# A nanobody against a BrnT family toxin

The target was a bacterial toxin of the BrnT family, or possibly one domain of it. The site combined a strand running from Val40 to Glu43, a nearby hydrophobic surface including Phe53, Phe69 and Ile76, and the C-terminal residues Gln95 and Pro96.

Target sequence: MHILLLVRFEWDKTKAASNAKKHGVRFSEAIVALEDEAAVTIEDPDSQGEERFISIGTDDRARVLVTVFACRDDAIRIISSRQASKKERRLYEEQP

Starting nanobody (VHH, 125 residues): QVQLVESGGGSVQAGGSLRLSCAASGKTSSVYLMGWFRQAPGKEREGVAALNTIFGRTYYADSVKGRFTVSLDNAKNTVYLQMNSLKPEDTALYYCAAGSVVARNILYDSRYDYWGQGTQVTVSA

Predicted starting complex, target first:
């Protein structure tokens, strides 16, 4: 089955800049990881008020990224993205 | 704690159509994956169709592509399987399943934590 993803992505520009400085990941790169069909996505257990998700997927530079996002009516709001730890990478690579 | 109840099964002649329903209740706010599986006598259970509610994507086994459509009515917490152009080999007990993790191989039953009791579909030649 193949359906094109028809959602738009948004983010706070200040948060994107600080994320790039802190983690070396631009939110434009996080989009690639979110669109990874093998990405593992779960509800963020620590979210408050708004529903958040954690996604582990690969970007176009073969990095495994951990991205936190929220779903809005017609958009995905990217909150943070960083490279996966060794444990998180194994979770992604060893999924059945 | 999610309960799933399938309905809509029955007998139909080849070429016919059926629509299965799966009503979900309980803690459905944590369900992000809904799937349909089937098991014919003497065979292993196989994934048929699935829907990812986070990204709105649908998935189908090759054997049913173009004939079956999975859909969701969020207001009713109900997932449907529209089965068109039915064949005798579609005869099986059909199960609804639910999960909270979206990942690859979405038609694997290990992706699903909650299961219904099944509804029988019989397609005669």
């Amino acid at each position: 089955m193949h359906i094109l993803l028809l959602v738009r992505f948004e983010w706070d520009k200040t948060k994107a800049a600080s994320n790039a400085k802190k983690h070396g990941v631009r939110f434009s790169e996080a989009i690639v990881a979110l669109e990874d069909e093998a990405a593992v996505t779960i509800e963020d257990p620590d979210s408050q008020g708004e529903e958040r998700f954690i996604s582990i997927g690969t970007d176009d530079r073969a990095r495994v990224l951990v991205t936190v996002f929220a779903c809005r009516d017609d958009a995905i709001r990217i909150i943070s993205s960083r490279q996966a730890s060794k444990k998180e990478r194994r979770l992604y690579e060893e999924q059945p | 704690q999610v309960q799933l109840v399938e309905s809509g099964g029955g007998s139909v002649q080849a070429g016919g159509s059926l629509r299965l329903s799966c009503a979900a209740s309980g803690k459905t706010s944590s369900v992000y994956l809904m799937g349909w599986f089937r098991q014919a006598p003497g065979k292993e259970r196989e994934g048929v169709a699935a829907l990812n509610t986070i990204f709105g994507r649908t998935y189908y086994a090759d054997s049913v592509k173009g004939r079956f459509t999975v859909s969701l009515d969020n207001a009713k917490n109900t997932v449907y399987l529209q089965m068109n152009s039915l064949k005798p080999e579609d005869t099986a007990l059909y199960y609804c399943a639910a999960g909270s993790v979206v990942a690859r191989n979405i038609l694997y039953d290990s992706r699903y934590d909650y299961w219904g009791q099944g509804t029988q579909v019989t397609v005669s030649a």

All structures and effects described here were computed by a prediction model, and real binding may differ. Numbering runs sequentially along each chain, without an antibody scheme, and residues belong to the nanobody unless assigned to the target. Each step was built on and compared with the reference, the best design up to that point.

## The binding loops along the target strand

Step 1, p.Ser30Arg/p.Phe55His/p.Val101Pro, came out far behind the starting design in the prediction. No reliable complex emerged. In CDR2, Phe55 had rested against target Phe69 and Ile76, and in CDR3, Val101 against target Ile42. Histidine is more polar than phenylalanine and proline restricts the backbone, so either could have disturbed these contacts.

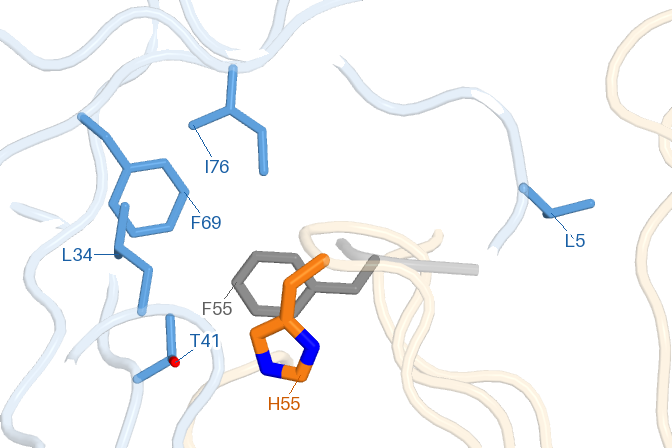
p.Phe55His near target Phe69 and Ile76, with the old side chain in gray, the new one in orange and target residues in blue. Here and below, any dashes link polar atoms that lie close in one sampled model; the discussion ignores those that don't recur across predictions.

Step 2, p.Ser100Lys/p.Val101Ile, scored below the reference. Lys100 only grazed target Thr41, as serine had, and Ile101 kept valine's packing against target Ile42. These unchanged contacts did not explain the decline.

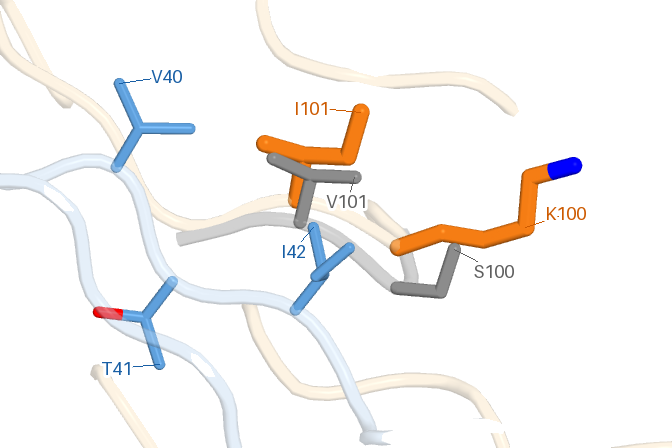
p.Ser100Lys/p.Val101Ile beside target Val40, Thr41 and Ile42.

In step 3, p.Tyr32Phe/p.Tyr108Trp was predicted to be strongly deleterious. Tyr32 in CDR1 had hydrogen-bonded to target Glu43 and Glu51, whereas phenylalanine, lacking the hydroxyl, lay against target Thr41 and Phe53. Trp108 gained packing on target Pro96, and Arg57 reached target Glu35. Keeping a bulky ring at 32 without its polar bonds may have been costly.

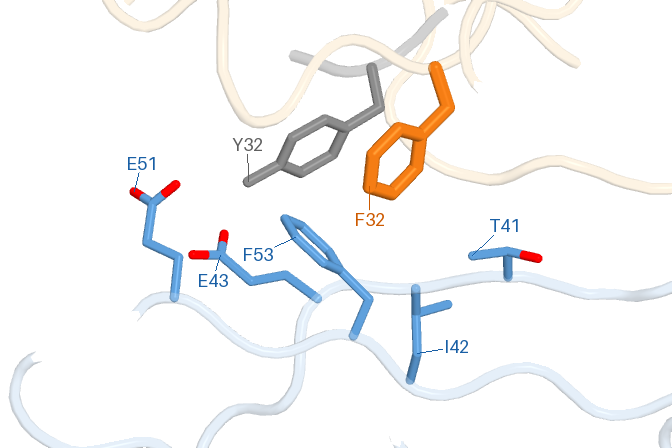
p.Tyr32Phe among target Thr41, Glu43, Glu51 and Phe53.

Step 4, p.Tyr32Leu/p.Ser100Lys/p.Val101Met, came out ahead in the prediction and became the reference. Leu32 also gave up tyrosine's hydrogen bonds, but nestled against target Thr41, Ile42 and Phe53. The target's acidic residues found other partners, Glu43 forming a salt bridge with Lys27 and Glu51 a hydrogen bond with Ser29. Met101 reached target Val40 as well as Ile42, while Lys100 stayed peripheral. Aliphatic side chains apparently suited this strand, although no mutation could be credited alone.

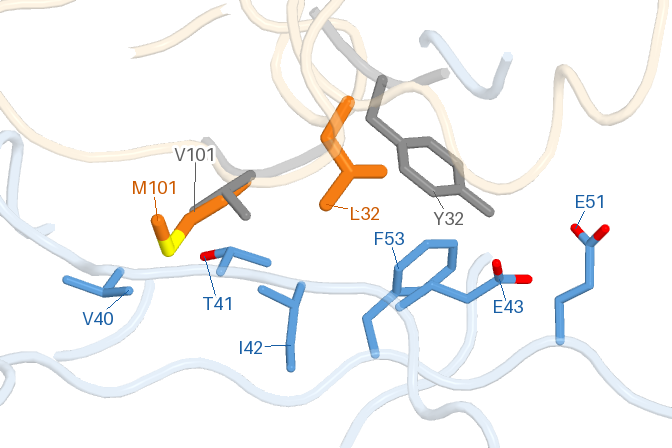
p.Tyr32Leu/p.Val101Met against target Val40, Thr41, Ile42 and Phe53.

## The target's hydrophobic surface and its edges

The mutations of step 5, p.Ser29Arg/p.Ile54Met/p.Val102Ile, were together predicted to weaken binding. Arg29 made a salt bridge with target Glu51, but the bridge from Lys27 to target Glu43 vanished. Ile102 retained its backbone bond to target Thr41. Met54 still touched target Phe69 and Cys71 but lost target Phe53 and a backbone bond to target His2, suggesting that it fitted less well than branched isoleucine.

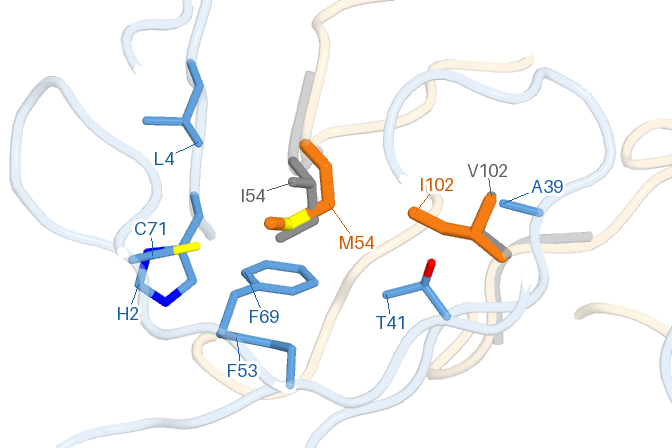
p.Ile54Met/p.Val102Ile near target Thr41, Phe53, Phe69 and Cys71.

Step 6, p.Leu32Tyr/p.Ala103Thr/p.Asn105Gly, scored far below the reference. The model could not place the nanobody with confidence. The mutations removed the leucine lying on the target strand, enlarged a residue close to target Ala39 and Val40, and deleted the side chain that bonded to the backbone of target Pro96. Any of these might have contributed.

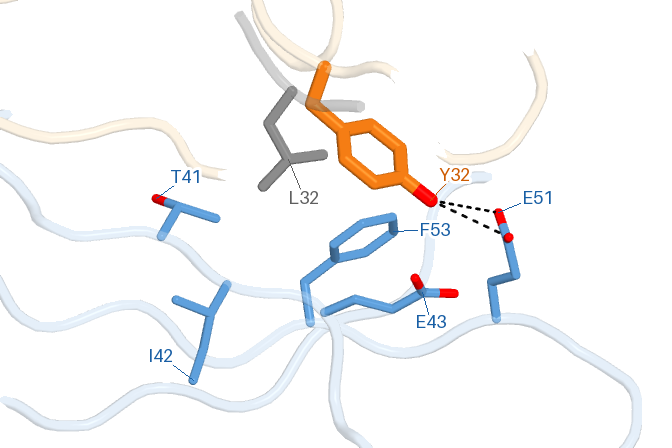
p.Leu32Tyr beside target Thr41, Ile42, Glu43 and Phe53.

For step 7, p.Ile54Trp/p.Arg104Leu, the predicted effect was very harmful. The binding arrangement was left uncertain. Tryptophan may have been too large for isoleucine's place against target Phe53, Phe69 and Cys71. Leucine, meanwhile, could not supply the side-chain hydrogen bonds that Arg104 had made to the backbone of target Gln95 and Pro96.

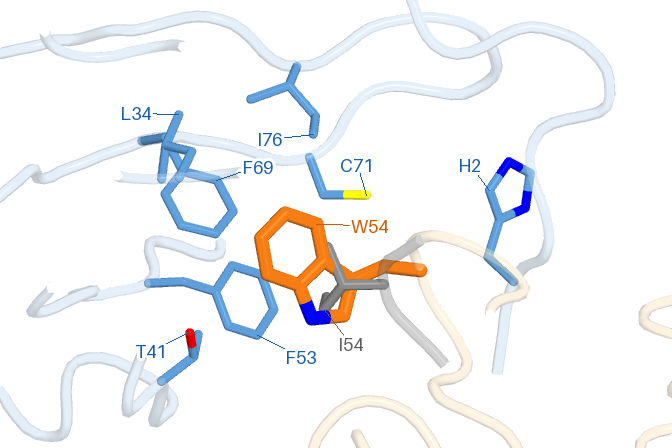
p.Ile54Trp among target Phe53, Phe69, Cys71 and Ile76.

Step 8, p.Val31Ile/p.Leu32His, fell far behind in the prediction. It too yielded no dependable structure. Val31 had touched target Met1, and isoleucine added only a little bulk. Histidine at 32 was the larger chemical change, plausibly putting a polar ring where leucine had covered target Ile42 and Phe53.

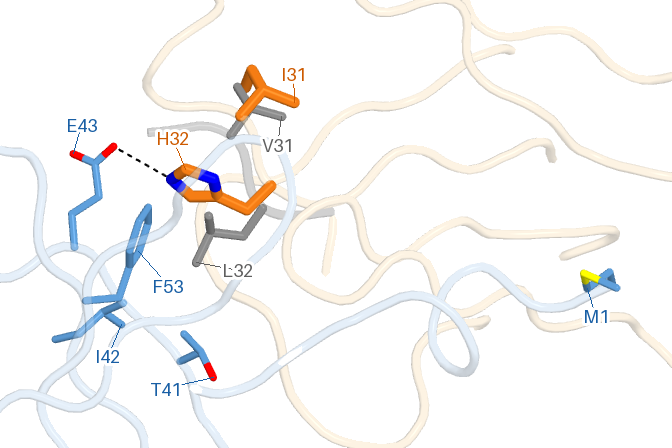
p.Val31Ile/p.Leu32His near target Met1, Ile42 and Phe53.

## The target's tail and acidic residues

In step 9, p.Asn52Lys/p.Arg111Trp was predicted to be neutral, and the reference stayed. Lys52 bonded to the backbone of target Glu37, where asparagine had made no lasting contact. Trp111 kept arginine's packing on target Pro96 but lost its hydrogen bond. CDR2 also shifted its backbone pairing from target His2 and Ile3 to Leu4, so gains and losses may have cancelled.

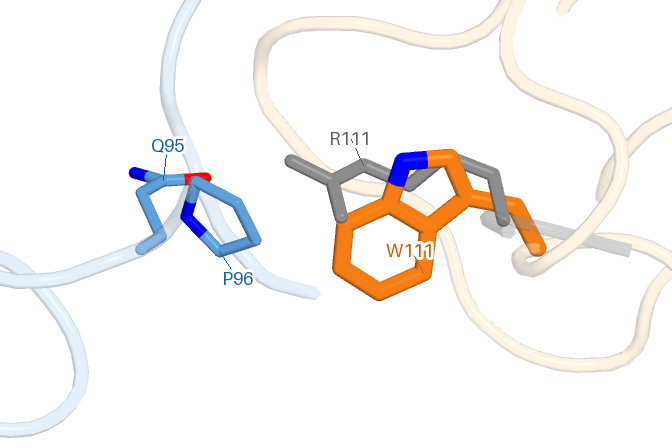
p.Arg111Trp beside target Gln95 and Pro96.

Step 10, p.Ser30Phe/p.Arg57Asn/p.Asn105Glu, was predicted to be harmful. Phe30 gained packing against target Glu43, Glu51 and Phe53, but the Lys27 salt bridge disappeared. Asn57 lost arginine's light contact with target Glu35, Asp36 and Glu37. Glu105 no longer bonded to the backbone of target Pro96, perhaps because a carboxylate cannot donate a hydrogen bond as asparagine's amide does.

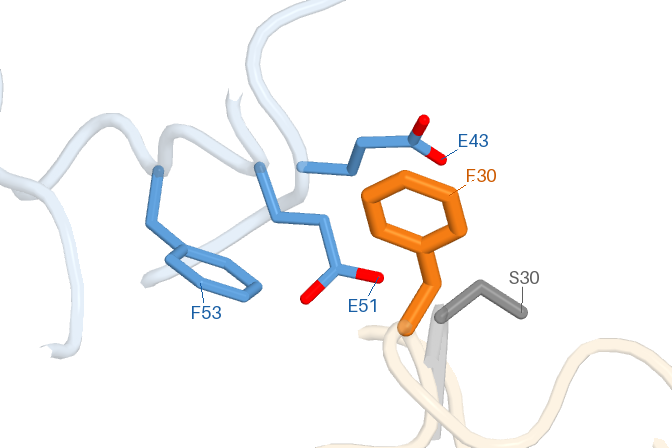
p.Ser30Phe beside target Glu43, Glu51 and Phe53.

With p.Ala103Gly/p.Arg111Trp, step 11 scored above the reference and replaced it. Trp111 traded arginine's hydrogen bond for packing across target Gln95 as well as Pro96. Gly103 merely brushed target Glu37 to Val40 and Gln95, but Val102 now packed against target Thr41 and Tyr108 against target Pro96. Removing a methyl group may have let CDR3 settle closer. Tryptophan had brought no net gain in step 9, hinting that its value depended on the accompanying mutation.

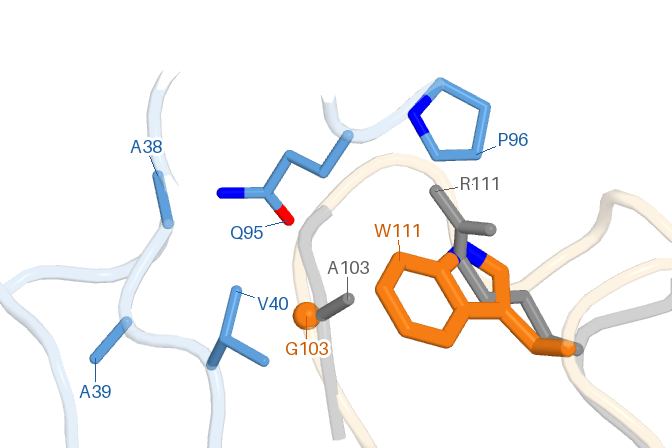
p.Ala103Gly/p.Arg111Trp near target Ala38, Val40, Gln95 and Pro96.

Step 12, p.Gly56Met/p.Arg57Asn/p.Lys100Trp, was predicted to weaken binding greatly. Arg57 had bonded to the backbone of target Glu35 and leaned on target Glu37, while the shorter, uncharged asparagine only skimmed target Ile3. Met56 and Trp100 added bulk without gaining firm contacts. Losing glycine's flexibility may also have strained CDR2.

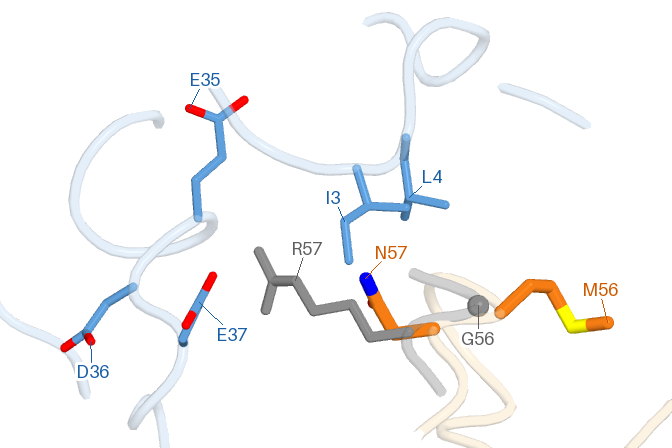
p.Gly56Met/p.Arg57Asn near target Ile3, Leu4, Glu35 and Glu37.

## CDR2 and the surrounding target surface

Step 13, p.Met34Val/p.Phe55Met/p.Tyr108Leu, was predicted to be beneficial, and all three mutations were carried forward. Phe55 had by then lain against target Val7, Leu34 and Ile76, whereas Met55 touched target Val7 and Glu35. Val34 largely withdrew from target Met1, and Leu108 preserved tyrosine's packing on target Pro96. Smaller or more flexible side chains may have eased the fit, but the contacts offered no clear explanation.

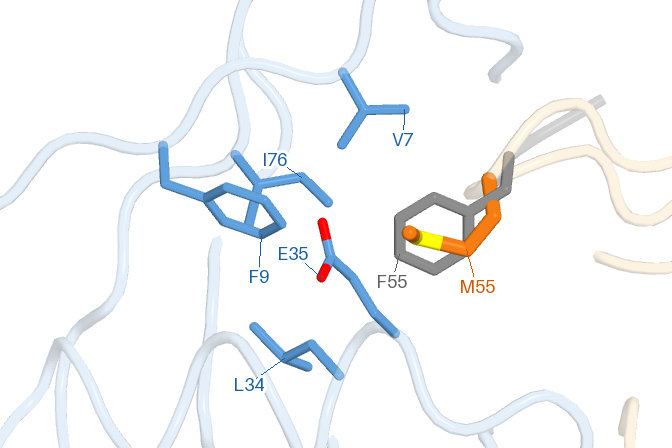
p.Phe55Met among target Val7, Leu34, Glu35 and Ile76.

In step 14, p.Met55Phe/p.Gly103Ala/p.Trp111Arg came out behind in the prediction. These reversions returned Phe55 to target Leu34 and Ile76 and restored the hydrogen bond from Arg111 to target Pro96. However, residues 105, 108 and 111 stopped packing on that proline, and Val102 lost its packing on target Thr41. This supported the idea that Gly103 and Trp111 together seated CDR3 more closely.

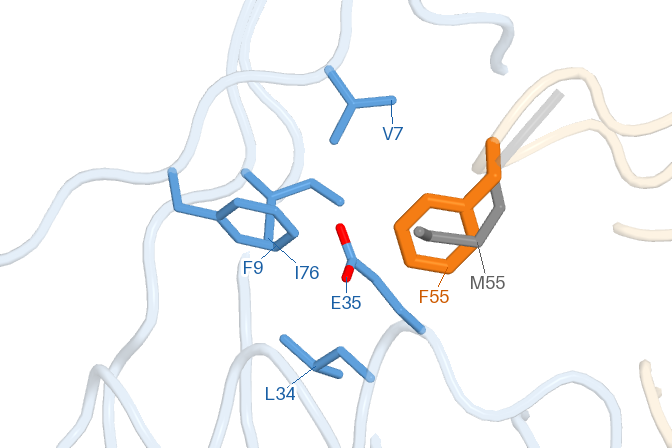
p.Met55Phe among target Val7, Leu34, Glu35 and Ile76.

Step 15, p.Thr53Phe/p.Arg57Asn, was predicted to be deleterious. Thr53 had hydrogen-bonded to the backbone of target His2 and Ile3, and phenylalanine exchanged those bonds for packing on target Met1 and Ile3. Asn57 again gave up arginine's hold on target Glu35 and Glu37. Every step containing Asn57 had lost ground, consistent with this acidic stretch preferring a long, positive side chain.

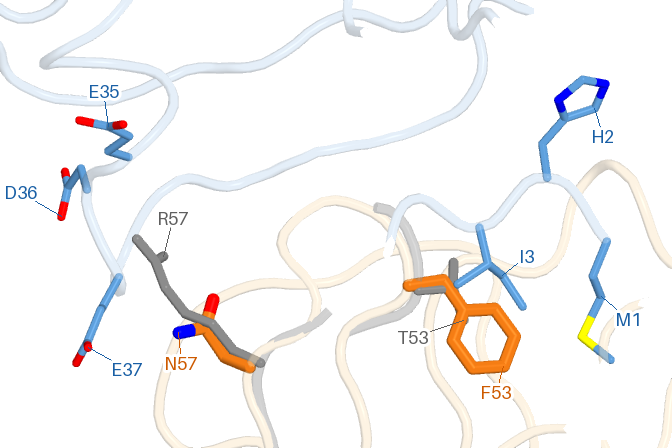
p.Thr53Phe/p.Arg57Asn near target Met1, Ile3, Glu35 and Glu37.

The pair in step 16, p.Ile54Leu/p.Asn105His, scored below the reference. Leu54 kept contact with target Phe69 and gained a backbone bond to target His2, but lost target Phe53. His105 touched target Pro96 without asparagine's hydrogen bond. Since leucine and isoleucine are the same size, shape may have mattered at 54, though the change at 105 could equally have been responsible.

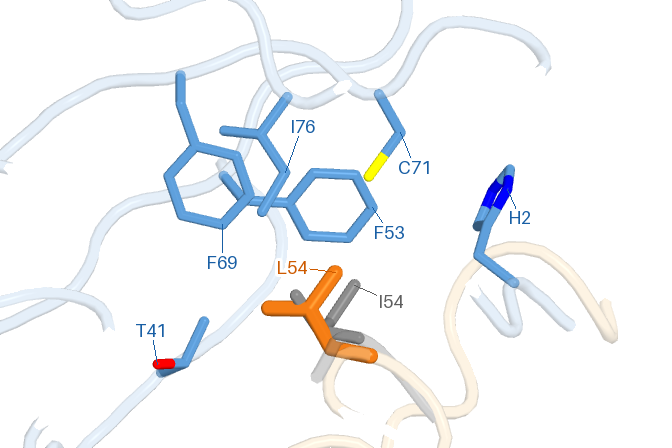
p.Ile54Leu near target His2, Phe53 and Phe69.

Step 17, p.Asn52Lys/p.Ile106Val, was predicted to strengthen binding and became the reference. As in step 9, lysine reached the backbone of target Glu37, which asparagine had not. Nearby, Ile54 gained packing on target Ile76, and Met55 on target Phe9 and Leu34. Position 106 had no persistent target contact with either side chain. Lys52 may have steadied CDR2, although an indirect effect of Val106 remained possible.

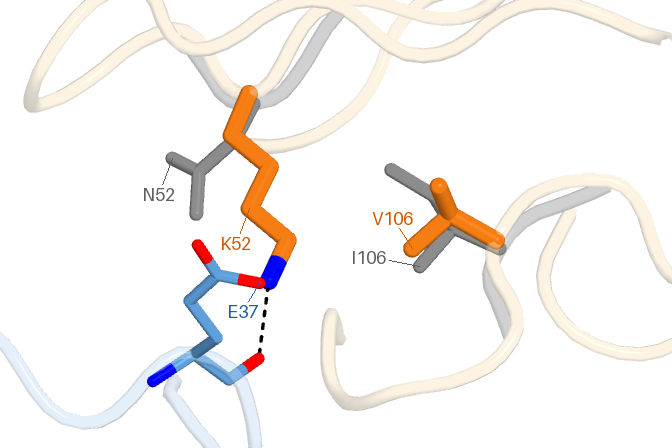
p.Asn52Lys/p.Ile106Val with target Glu37.

Step 18, p.Leu32Tyr/p.Met55Phe, came out far behind in the prediction. Tyr32 lay against target Glu43 and Phe53 without its original hydrogen bonds, abandoning leucine's contacts with target Thr41 and Ile42. Ser29 also lost its bond to target Glu51. Phe55 occupied much the same patch as methionine, but Ile54 came away from target Ile76. The two rigid rings may have displaced their neighbors.

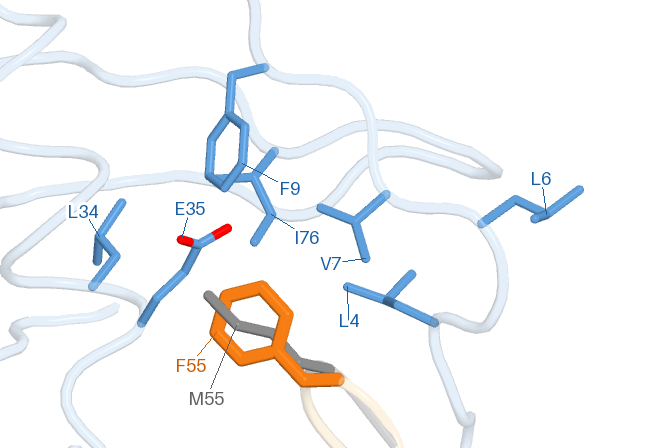
p.Met55Phe among target Val7, Phe9, Leu34 and Ile76.

## The whole interface

The best design was that of step 17, which combined the mutations of steps 4, 11, 13 and 17. It scored far above the starting nanobody, and its interface was predicted with confidence.

Final sequence: QVQLVESGGGSVQAGGSLRLSCAASGKTSSVLLVGWFRQAPGKEREGVAALKTIMGRTYYADSVKGRFTVSLDNAKNTVYLQMNSLKPEDTALYYCAAGKMVGRNVLLDSWYDYWGQGTQVTVSA

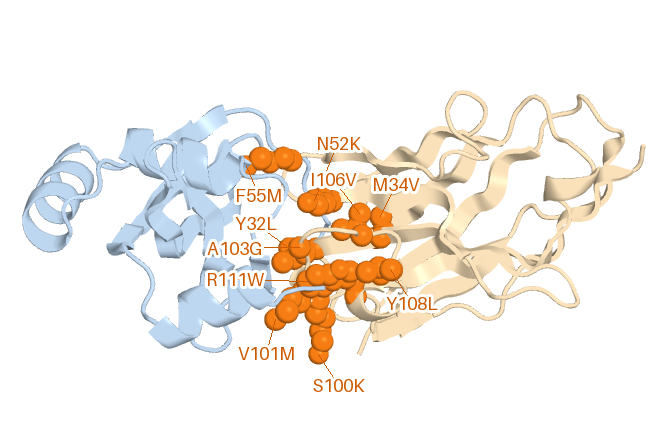
The final complex, with the target in pale blue, the nanobody in pale orange and side chains that differ from the start as orange spheres.

On the target's hydrophobic surface, the predictions favored aliphatic side chains: Leu32 against target Thr41, Ile42 and Phe53, Ile54 against target Phe69, Cys71 and Ile76, and flexible Met55 against target Phe9, Leu34 and Ile76. Along the target strand, they favored Met101 on target Val40 and Val102 pairing its backbone with target Thr41, followed by a small Gly103.

Around this core, the preferred design set basic Lys52 and Arg57 beside target Glu37, with Arg57 forming a salt bridge, and Ser29 beside target Glu51. At the target's Gln95 and Pro96, it combined hydrogen-bond donors, Arg104 and Asn105, with packing from Leu108 and Trp111. Framework residues Leu72 and Asn74 added contact with target Ile3.

Because mutations always came in groups, these preferences remained inferences. The predictions argued against introducing rings at 32 or 55, replacing Ile54, shortening Arg57 to asparagine, and removing the hydrogen bonds that positions 104 and 105 made to the target's tail.